# Substitutions in a minibinder against 2-C-methyl-D-erythritol 2,4-cyclodiphosphate synthase

Target sequence: MYRIGTGQDSHRFSKDKEKKLVLGGIEFDWFGLEAKSDGDAVIHALCNAMSSAIGGPSISRYADAMREQGIIDSKEYLKKVNEAVSERGYGVLNISISIEAKEPQIEPKVDEMKTKLSELLDVDPKEIGITATSGEGLTSVGNGDGIQVHCSVMLKKK

Starting binder sequence: LKERIEEIKKQLKEKEKELEKVKDEQGVRYVKHAVDQLMNHPEDDDILDMAIDQSEKFIKKHPNDPQAVKTAQQIIKLSQELHDVYLKLLNQ

The target is 2-C-methyl-D-erythritol 2,4-cyclodiphosphate synthase, and the site lies mostly in its loops. There the aromatic residues Phe13, Trp30 and Phe31 sit among charged ones, including Lys15, Lys17, Asp29, Glu103 and Asp145. The 92-residue minibinder meets this surface mainly with helices 2 and 3.

All structures and outcomes here are predictions from a model, and none has been checked by experiment. Each mutant is compared with the reference, the best design so far, which at first is the starting binder.

## Gln26→Arg

Problem. Gln26, in binder helix 2, hydrogen-bonds to the backbone of target Asp29. Does Gln26→Arg render the binder less effective at binding the target?

Solution. No; it is predicted to be about equally effective, and the reference stands. Arg26 forms a salt bridge with target Asp29, but the backbone bond disappears and binder Tyr30 stops resting against that aspartate. The gain and the losses probably cancel.

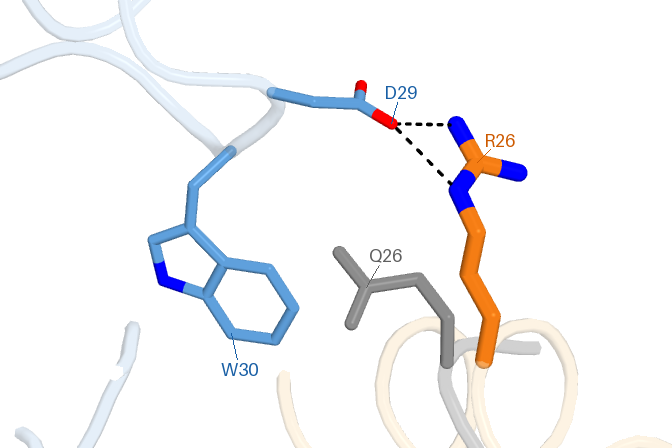
Gln26→Arg beside target Asp29 and Trp30, with the old side chain gray, the new one orange and target residues blue. Dashes in these pictures mark polar contacts in a single prediction; the text follows the consensus of the predictions, so the two can differ.

## His33→Asn

Problem. His33, in binder helix 2, nestles against target Phe13, Trp30 and Phe31. Suppose someone swaps in His33→Asn. Would that be an upgrade for binding?

Solution. No, the prediction is a large downgrade, so His33 stays. The model cannot place this mutant on the target with confidence, leaving its contacts unknown. Asparagine is probably too small and polar to replace a ring among aromatic side chains.

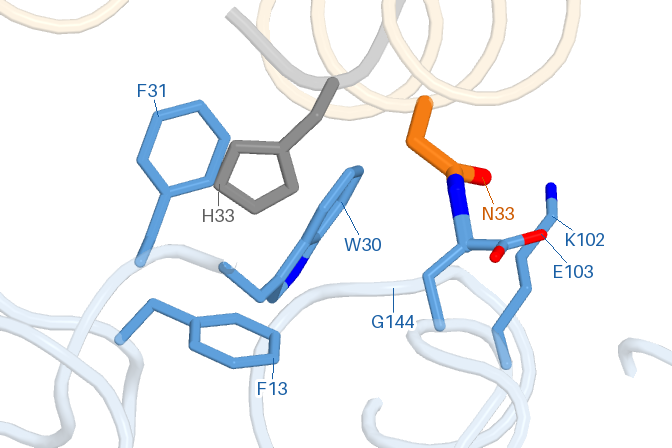
His33→Asn, with target residues including Phe13, Trp30 and Phe31.

## Asp44→Gly

Problem. Asp44, in a binder loop, lies against target Lys15 and forms a salt bridge with it. Can you say whether Asp44→Gly raises binding?

Solution. It doesn't; it lowers predicted binding, and Asp44 is kept. Gly44 makes no lasting contact with the target, and binder Tyr30 loses its packing against target Asp29. Removing a negative charge near the lysine is a likely cost, and glycine may also loosen the loop.

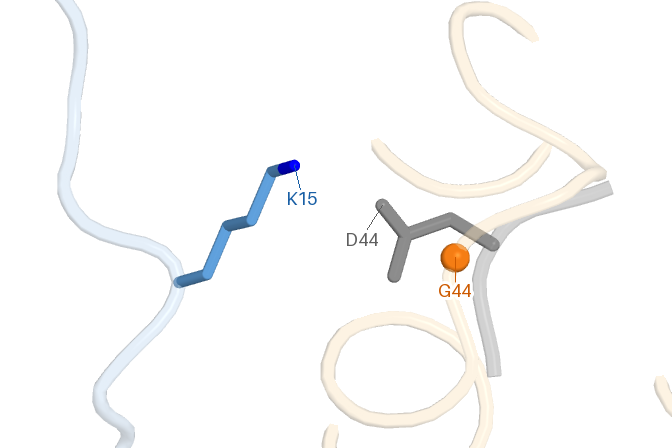
Asp44→Gly beside target Lys15.

## Gln37→Lys

Problem. Gln37, in binder helix 2, only grazes target Gly144 and Asp145. What verdict would you give Gln37→Lys for binding the target?

Solution. Neutral; computed binding is about flat, and the reference is unchanged. Lys37 leans on target Lys15, which gains a salt bridge to binder Asp46 and loses its packing with binder Asp44. This seems to rearrange the contacts around one lysine without a net benefit.

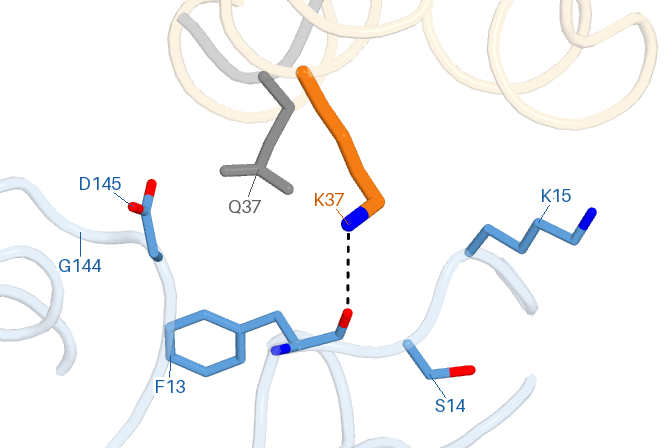
Gln37→Lys among target Phe13, Ser14, Lys15, Gly144 and Asp145.

## Gln37→Arg

Problem. The reference still has Gln37, in faint contact with target Gly144 and Asp145. Does Gln37→Arg make the binder less effective?

Solution. No, it is predicted to be more effective, and this mutant becomes the reference. Arg37 hydrogen-bonds to the backbone of target Phe13 and Ser14 and lies against Phe13. Packing is lost between binder Arg29 and target Glu103, and between binder Asp44 and target Lys15. Since lysine brings the same charge without a gain, arginine's broad, hydrogen-bonding guanidinium group is the likely advantage.

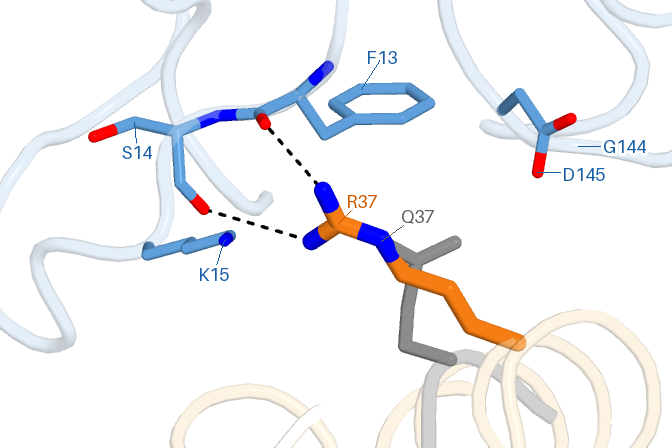
Gln37→Arg among target Phe13, Ser14, Lys15, Gly144 and Asp145.

## Tyr30→Val

Problem. Tyr30, in binder helix 2, covers target Asp29, Trp30 and Phe31. It also hydrogen-bonds to target Lys20 and Asp29, and to the backbone of Asp29 and Trp30. Suppose Tyr30→Val is swapped in. Is that an upgrade?

Solution. No, it is a predicted downgrade and is not kept. Val30 still touches target Trp30 and Phe31 but makes none of the hydrogen bonds, and binder Asp49 loses its salt bridge to target Lys17. A short, nonpolar side chain apparently serves the aromatic neighbours while leaving the polar ones unpartnered.

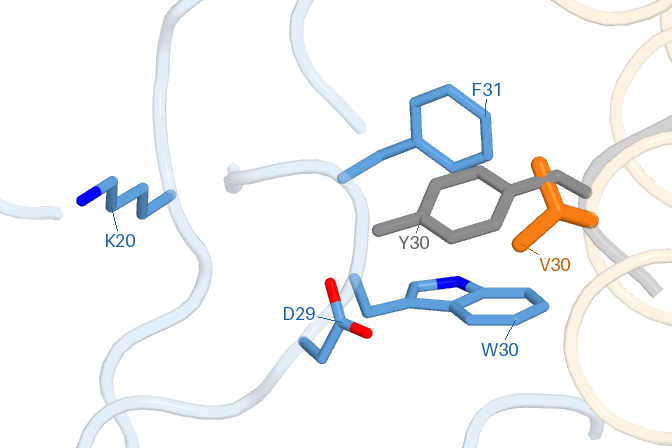
Tyr30→Val with target Lys20, Asp29, Trp30 and Phe31.

## Ala34→Met

Problem. Ala34, in binder helix 2, just brushes target Phe31. Can you say whether Ala34→Met raises binding?

Solution. It doesn't; modelled binding falls, and Ala34 stays. Met34 does settle against target Phe31. However, binder Tyr30 loses its packing with target Asp29 and its bond to the Trp30 backbone, while binder Arg37 loses its bond to the backbone of target Ser14. The added bulk may push its neighbours out of position.

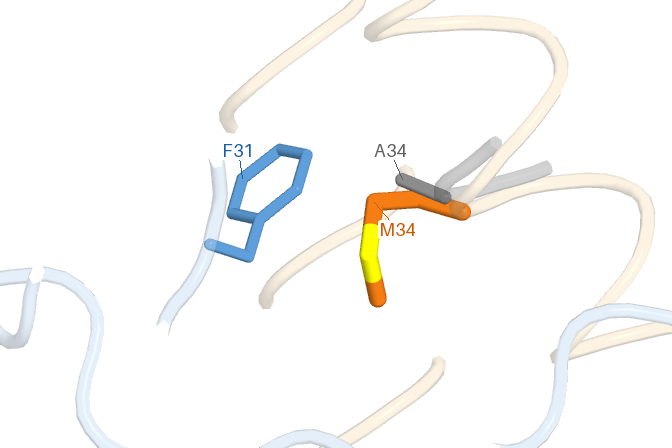
Ala34→Met beside target Phe31.

## Met50→Asp

Problem. Met50, in binder helix 3, rests against target Lys15 and Phe31. What verdict would you give Met50→Asp?

Solution. Strongly unfavourable; predicted binding goes far down, and Met50 is retained. No reliable arrangement of the complex emerges. Methionine suits an aromatic ring and the hydrocarbon stem of a lysine, whereas a short, charged aspartate would probably be costly to bury there.

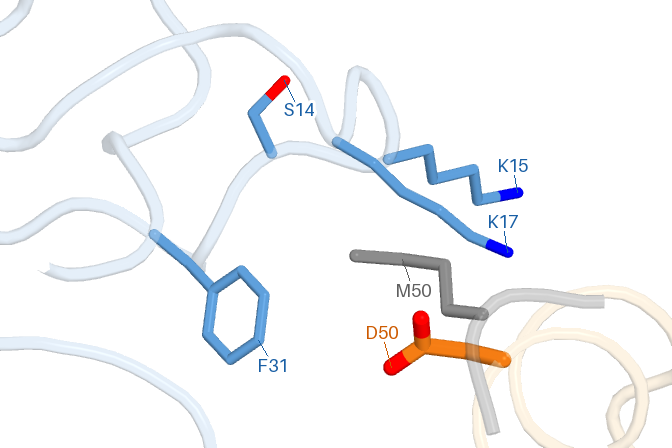
Met50→Asp with target Ser14, Lys15, Lys17 and Phe31.

## His33→Met

Problem. Binder His33 sets its ring against target Phe13, Trp30 and Phe31. Does His33→Met render the binder less effective?

Solution. Yes, it is computed to be less effective, so histidine remains. Met33 touches the same aromatic residues and reaches target Gly144 too, so the contacts alone do not explain the loss. Together with the asparagine mutant, it suggests that a flat ring fits here better than a flexible chain or a small amide.

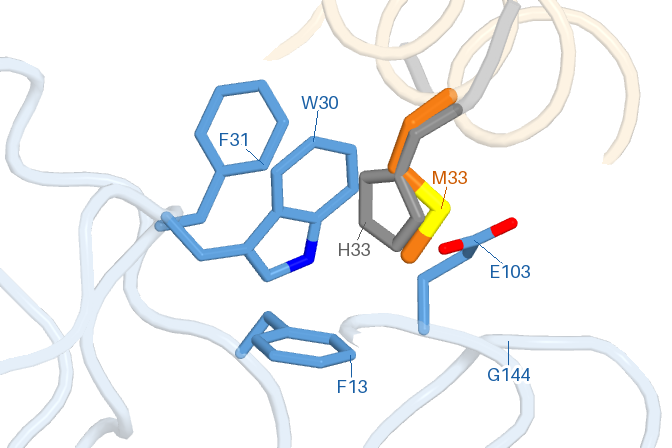
His33→Met with target Phe13, Trp30, Phe31, Glu103 and Gly144.

## Asp46→Gln

Problem. Asp46, in binder helix 3, lies alongside target Lys15. Suppose someone introduces Asp46→Gln. Would that be an upgrade for binding?

Solution. No, the prediction is more of a wash, and Asp46 stays. Gln46 lies against the same lysine, which suggests that a neutral polar side chain can do this job about as well as an acid.

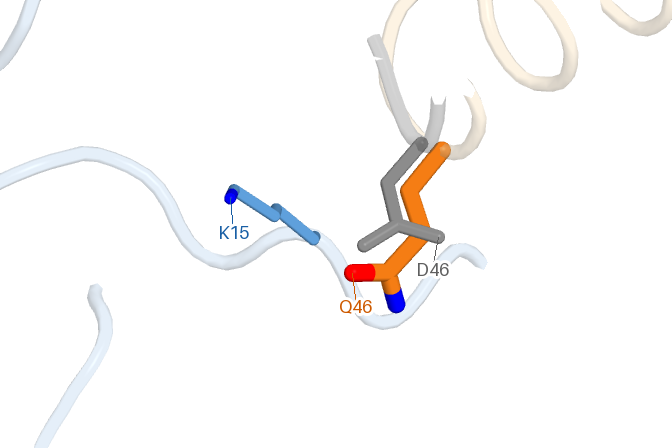
Asp46→Gln beside target Lys15.

## Asp53→Glu

Problem. In the reference, Asp53 of binder helix 3 touches target Lys17. Can you say whether Asp53→Glu raises binding?

Solution. It doesn't; it lowers predicted binding sharply and is discarded. Glu53 keeps the contact and even adds a salt bridge to target Lys17. Elsewhere, binder Tyr30 loses its packing with target Asp29 and its bond to the Trp30 backbone, and binder Arg37 releases the backbone of target Ser14. The longer acid may shift the binder, though these losses do not fully explain so large a drop.

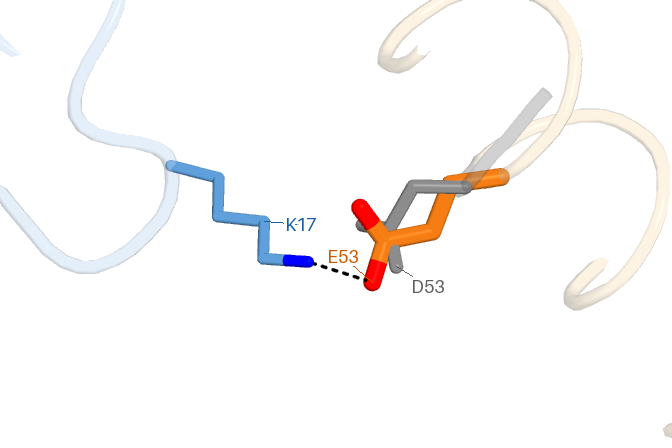
Asp53→Glu beside target Lys17.

## Asp53→Ser

Problem. Binder Asp53 still sits against target Lys17. What verdict would you give Asp53→Ser for binding?

Solution. Neutral; modelled binding is roughly flat, and the reference stands. Ser53 also touches target Lys17, so a negative charge seems dispensable here. Binder Arg29 loses its packing with target Gln105, and binder Arg37 its packing with target Phe13 and its bond to the Ser14 backbone, all without evident cost.

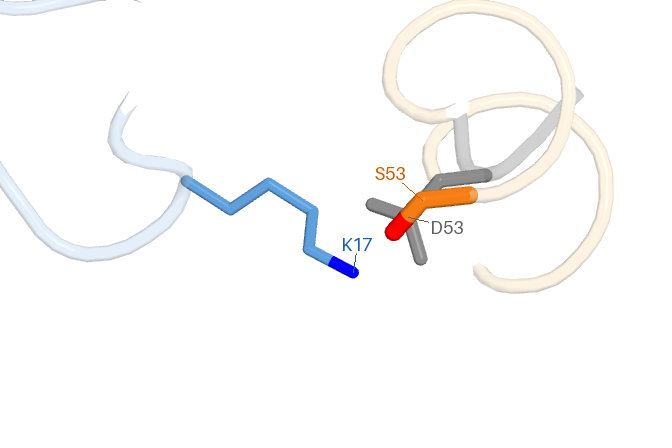
Asp53→Ser beside target Lys17.

## Arg37→Met

Problem. Binder Arg37 rests on target Phe13 and hydrogen-bonds to the backbone of Phe13 and Ser14. Does Arg37→Met leave the binder less effective?

Solution. Yes, it is predicted to be less effective, and Arg37 is kept. Met37 only skims those two target residues. Binder Arg29 and Asp44 regain their packing with target Glu103 and Lys15 respectively, but binder Tyr30 loses its bond to the backbone of target Trp30. Length without a hydrogen-bonding tip appears insufficient here.

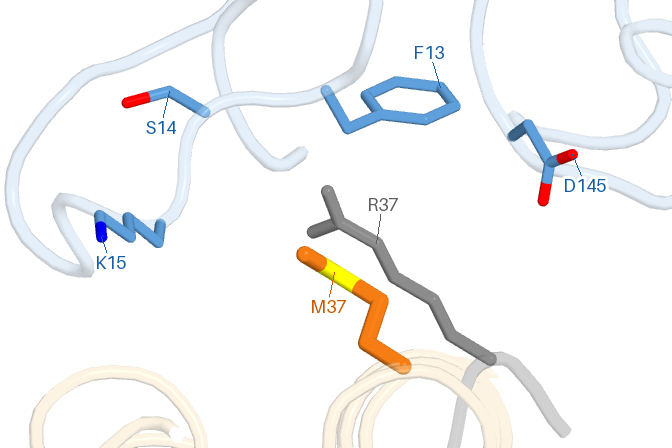
Arg37→Met with target Phe13, Ser14, Lys15 and Asp145.

## Ile47→Asp

Problem. Ile47, in binder helix 3, has only a glancing contact with target Lys15 in the reference. Suppose Ile47→Asp is swapped in. Is that an upgrade?

Solution. No, it is a severe downgrade in computed binding, so Ile47 stays. Asp47 has no stable contact with the target, and binder Arg37 loses its packing with target Phe13 and its bond to the Ser14 backbone. These changes hardly account for the size of the loss. Isoleucine may help hold the binder's own helices together, a role that aspartate would fill poorly.

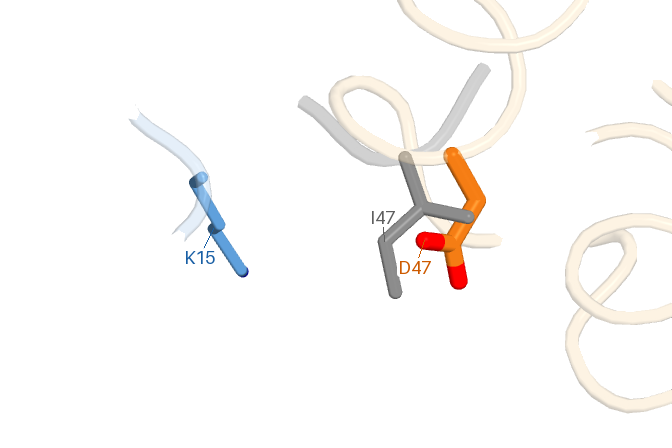
Ile47→Asp beside target Lys15.

## Tyr30→Lys

Problem. Binder Tyr30 lies across target Asp29, Trp30 and Phe31, with hydrogen bonds to target Lys20, Asp29 and the nearby backbone. Can you say whether Tyr30→Lys raises binding?

Solution. It does, according to the prediction, and this mutant becomes the reference. Lys30 packs against the same residues and replaces the hydrogen bonds with a salt bridge to target Asp29, although it comes near the like charge of target Lys20. Unlike valine, lysine offers both a hydrocarbon stem for the rings and a charged tip for the acid, which probably outweighs that repulsion.

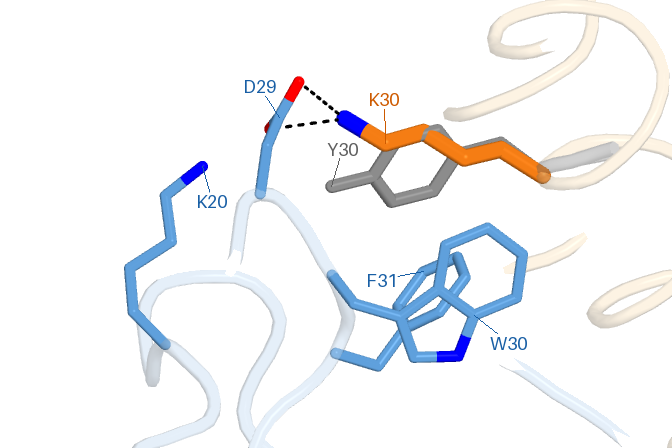
Tyr30→Lys with target Lys20, Asp29, Trp30 and Phe31.

## Arg29→Phe

Problem. Arg29, in binder helix 2, contacts target Trp30, Glu103 and Gln105, forming a salt bridge with the glutamate. What verdict would you give Arg29→Phe?

Solution. Unfavourable; predicted binding goes down, and Arg29 remains. Phe29 still meets target Trp30 and Glu103, but the salt bridge and the Gln105 contact are gone. Arginine probably suits this spot because it can lie against a ring while also pairing with an acid.

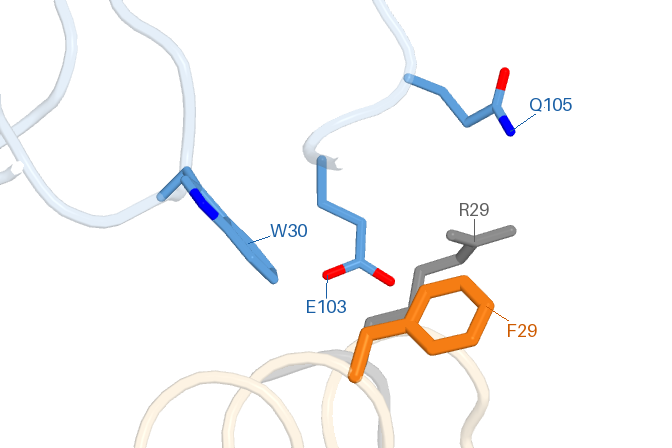
Arg29→Phe with target Trp30, Glu103 and Gln105.

## Asp49→Glu

Problem. Asp49, in binder helix 3, forms a salt bridge with target Lys17. Does Asp49→Glu render the binder less effective?

Solution. No; it is modelled as about equally effective, and the reference keeps Asp49. Glu49 preserves the salt bridge, and binder Asp53 gains one to the same lysine without a clear benefit. The flexible lysine can presumably accommodate either length of acid at position 49.

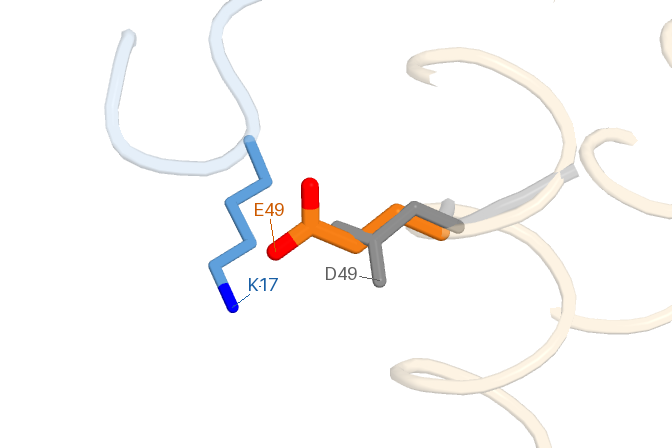
Asp49→Glu beside target Lys17.

## Asp53→His

Problem. Binder Asp53 rests against target Lys17, without a salt bridge in the reference. Suppose someone swaps in Asp53→His. Would that be an upgrade for binding?

Solution. Yes, it is a predicted upgrade, and this mutant becomes the reference. His53 still lies against target Lys17, and the contacts change elsewhere. Binder His33 and Arg37 both reach target Gly144, and Arg37 leaves target Phe13 and Ser14 for a salt bridge with Asp145. The gain may come from this reseating of helix 2, though the contacts do not show how histidine would cause it.

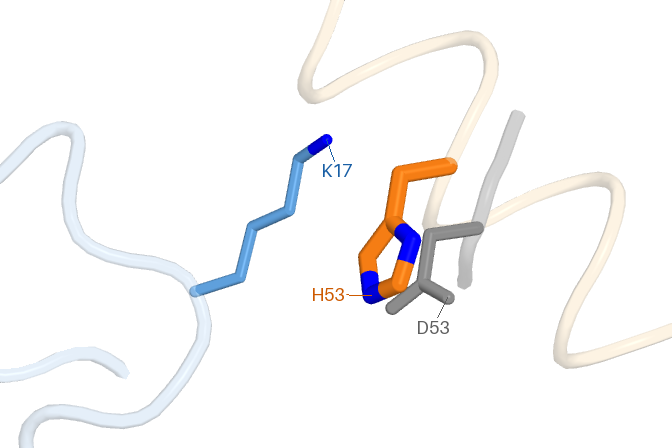
Asp53→His beside target Lys17.

## What this target wants from a binder

The best design carries Tyr30→Lys/Gln37→Arg/Asp53→His. It is predicted to bind far better than the starting binder, and its interface is modelled with confidence.

Final binder sequence: LKERIEEIKKQLKEKEKELEKVKDEQGVRKVKHAVDRLMNHPEDDDILDMAIHQSEKFIKKHPNDPQAVKTAQQIIKLSQELHDVYLKLLNQ

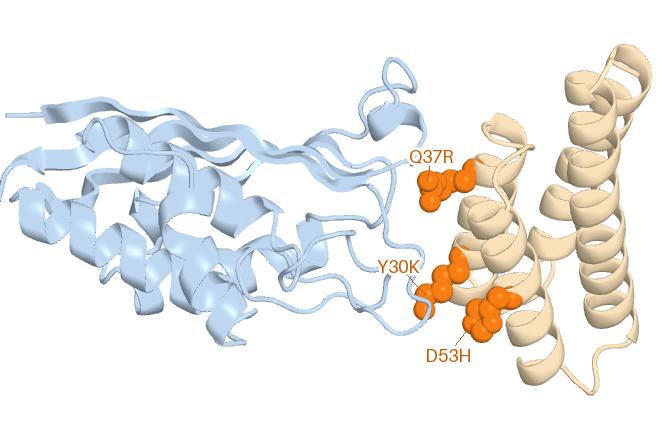
The whole final complex, with the target pale blue, the binder pale orange and the side chains that differ from the start as orange spheres.

At the target's aromatic patch of Phe13, Trp30 and Phe31, the predictions favor a histidine ring at binder position 33 and a hydrophobic methionine at 50, with a small alanine at 34. Along helix 2 they favor long, positive side chains that both pack and pair: binder Arg29 with target Glu103, binder Lys30 with target Asp29, and binder Arg37 with target Asp145 or the backbone of Phe13 and Ser14.

Facing target Lys15 and Lys17, they favor keeping binder Asp44 and Ile47 and placing histidine at 53, while accepting glutamine at 46 and either acid at 49. They weigh most heavily against asparagine at 33, aspartate at 47 or 50, and glutamate at 53. They also disfavor added bulk at 34 and the nonpolar replacements tried at 29, 30 and 37, where this target appears to want packing and a polar partner from the same side chain.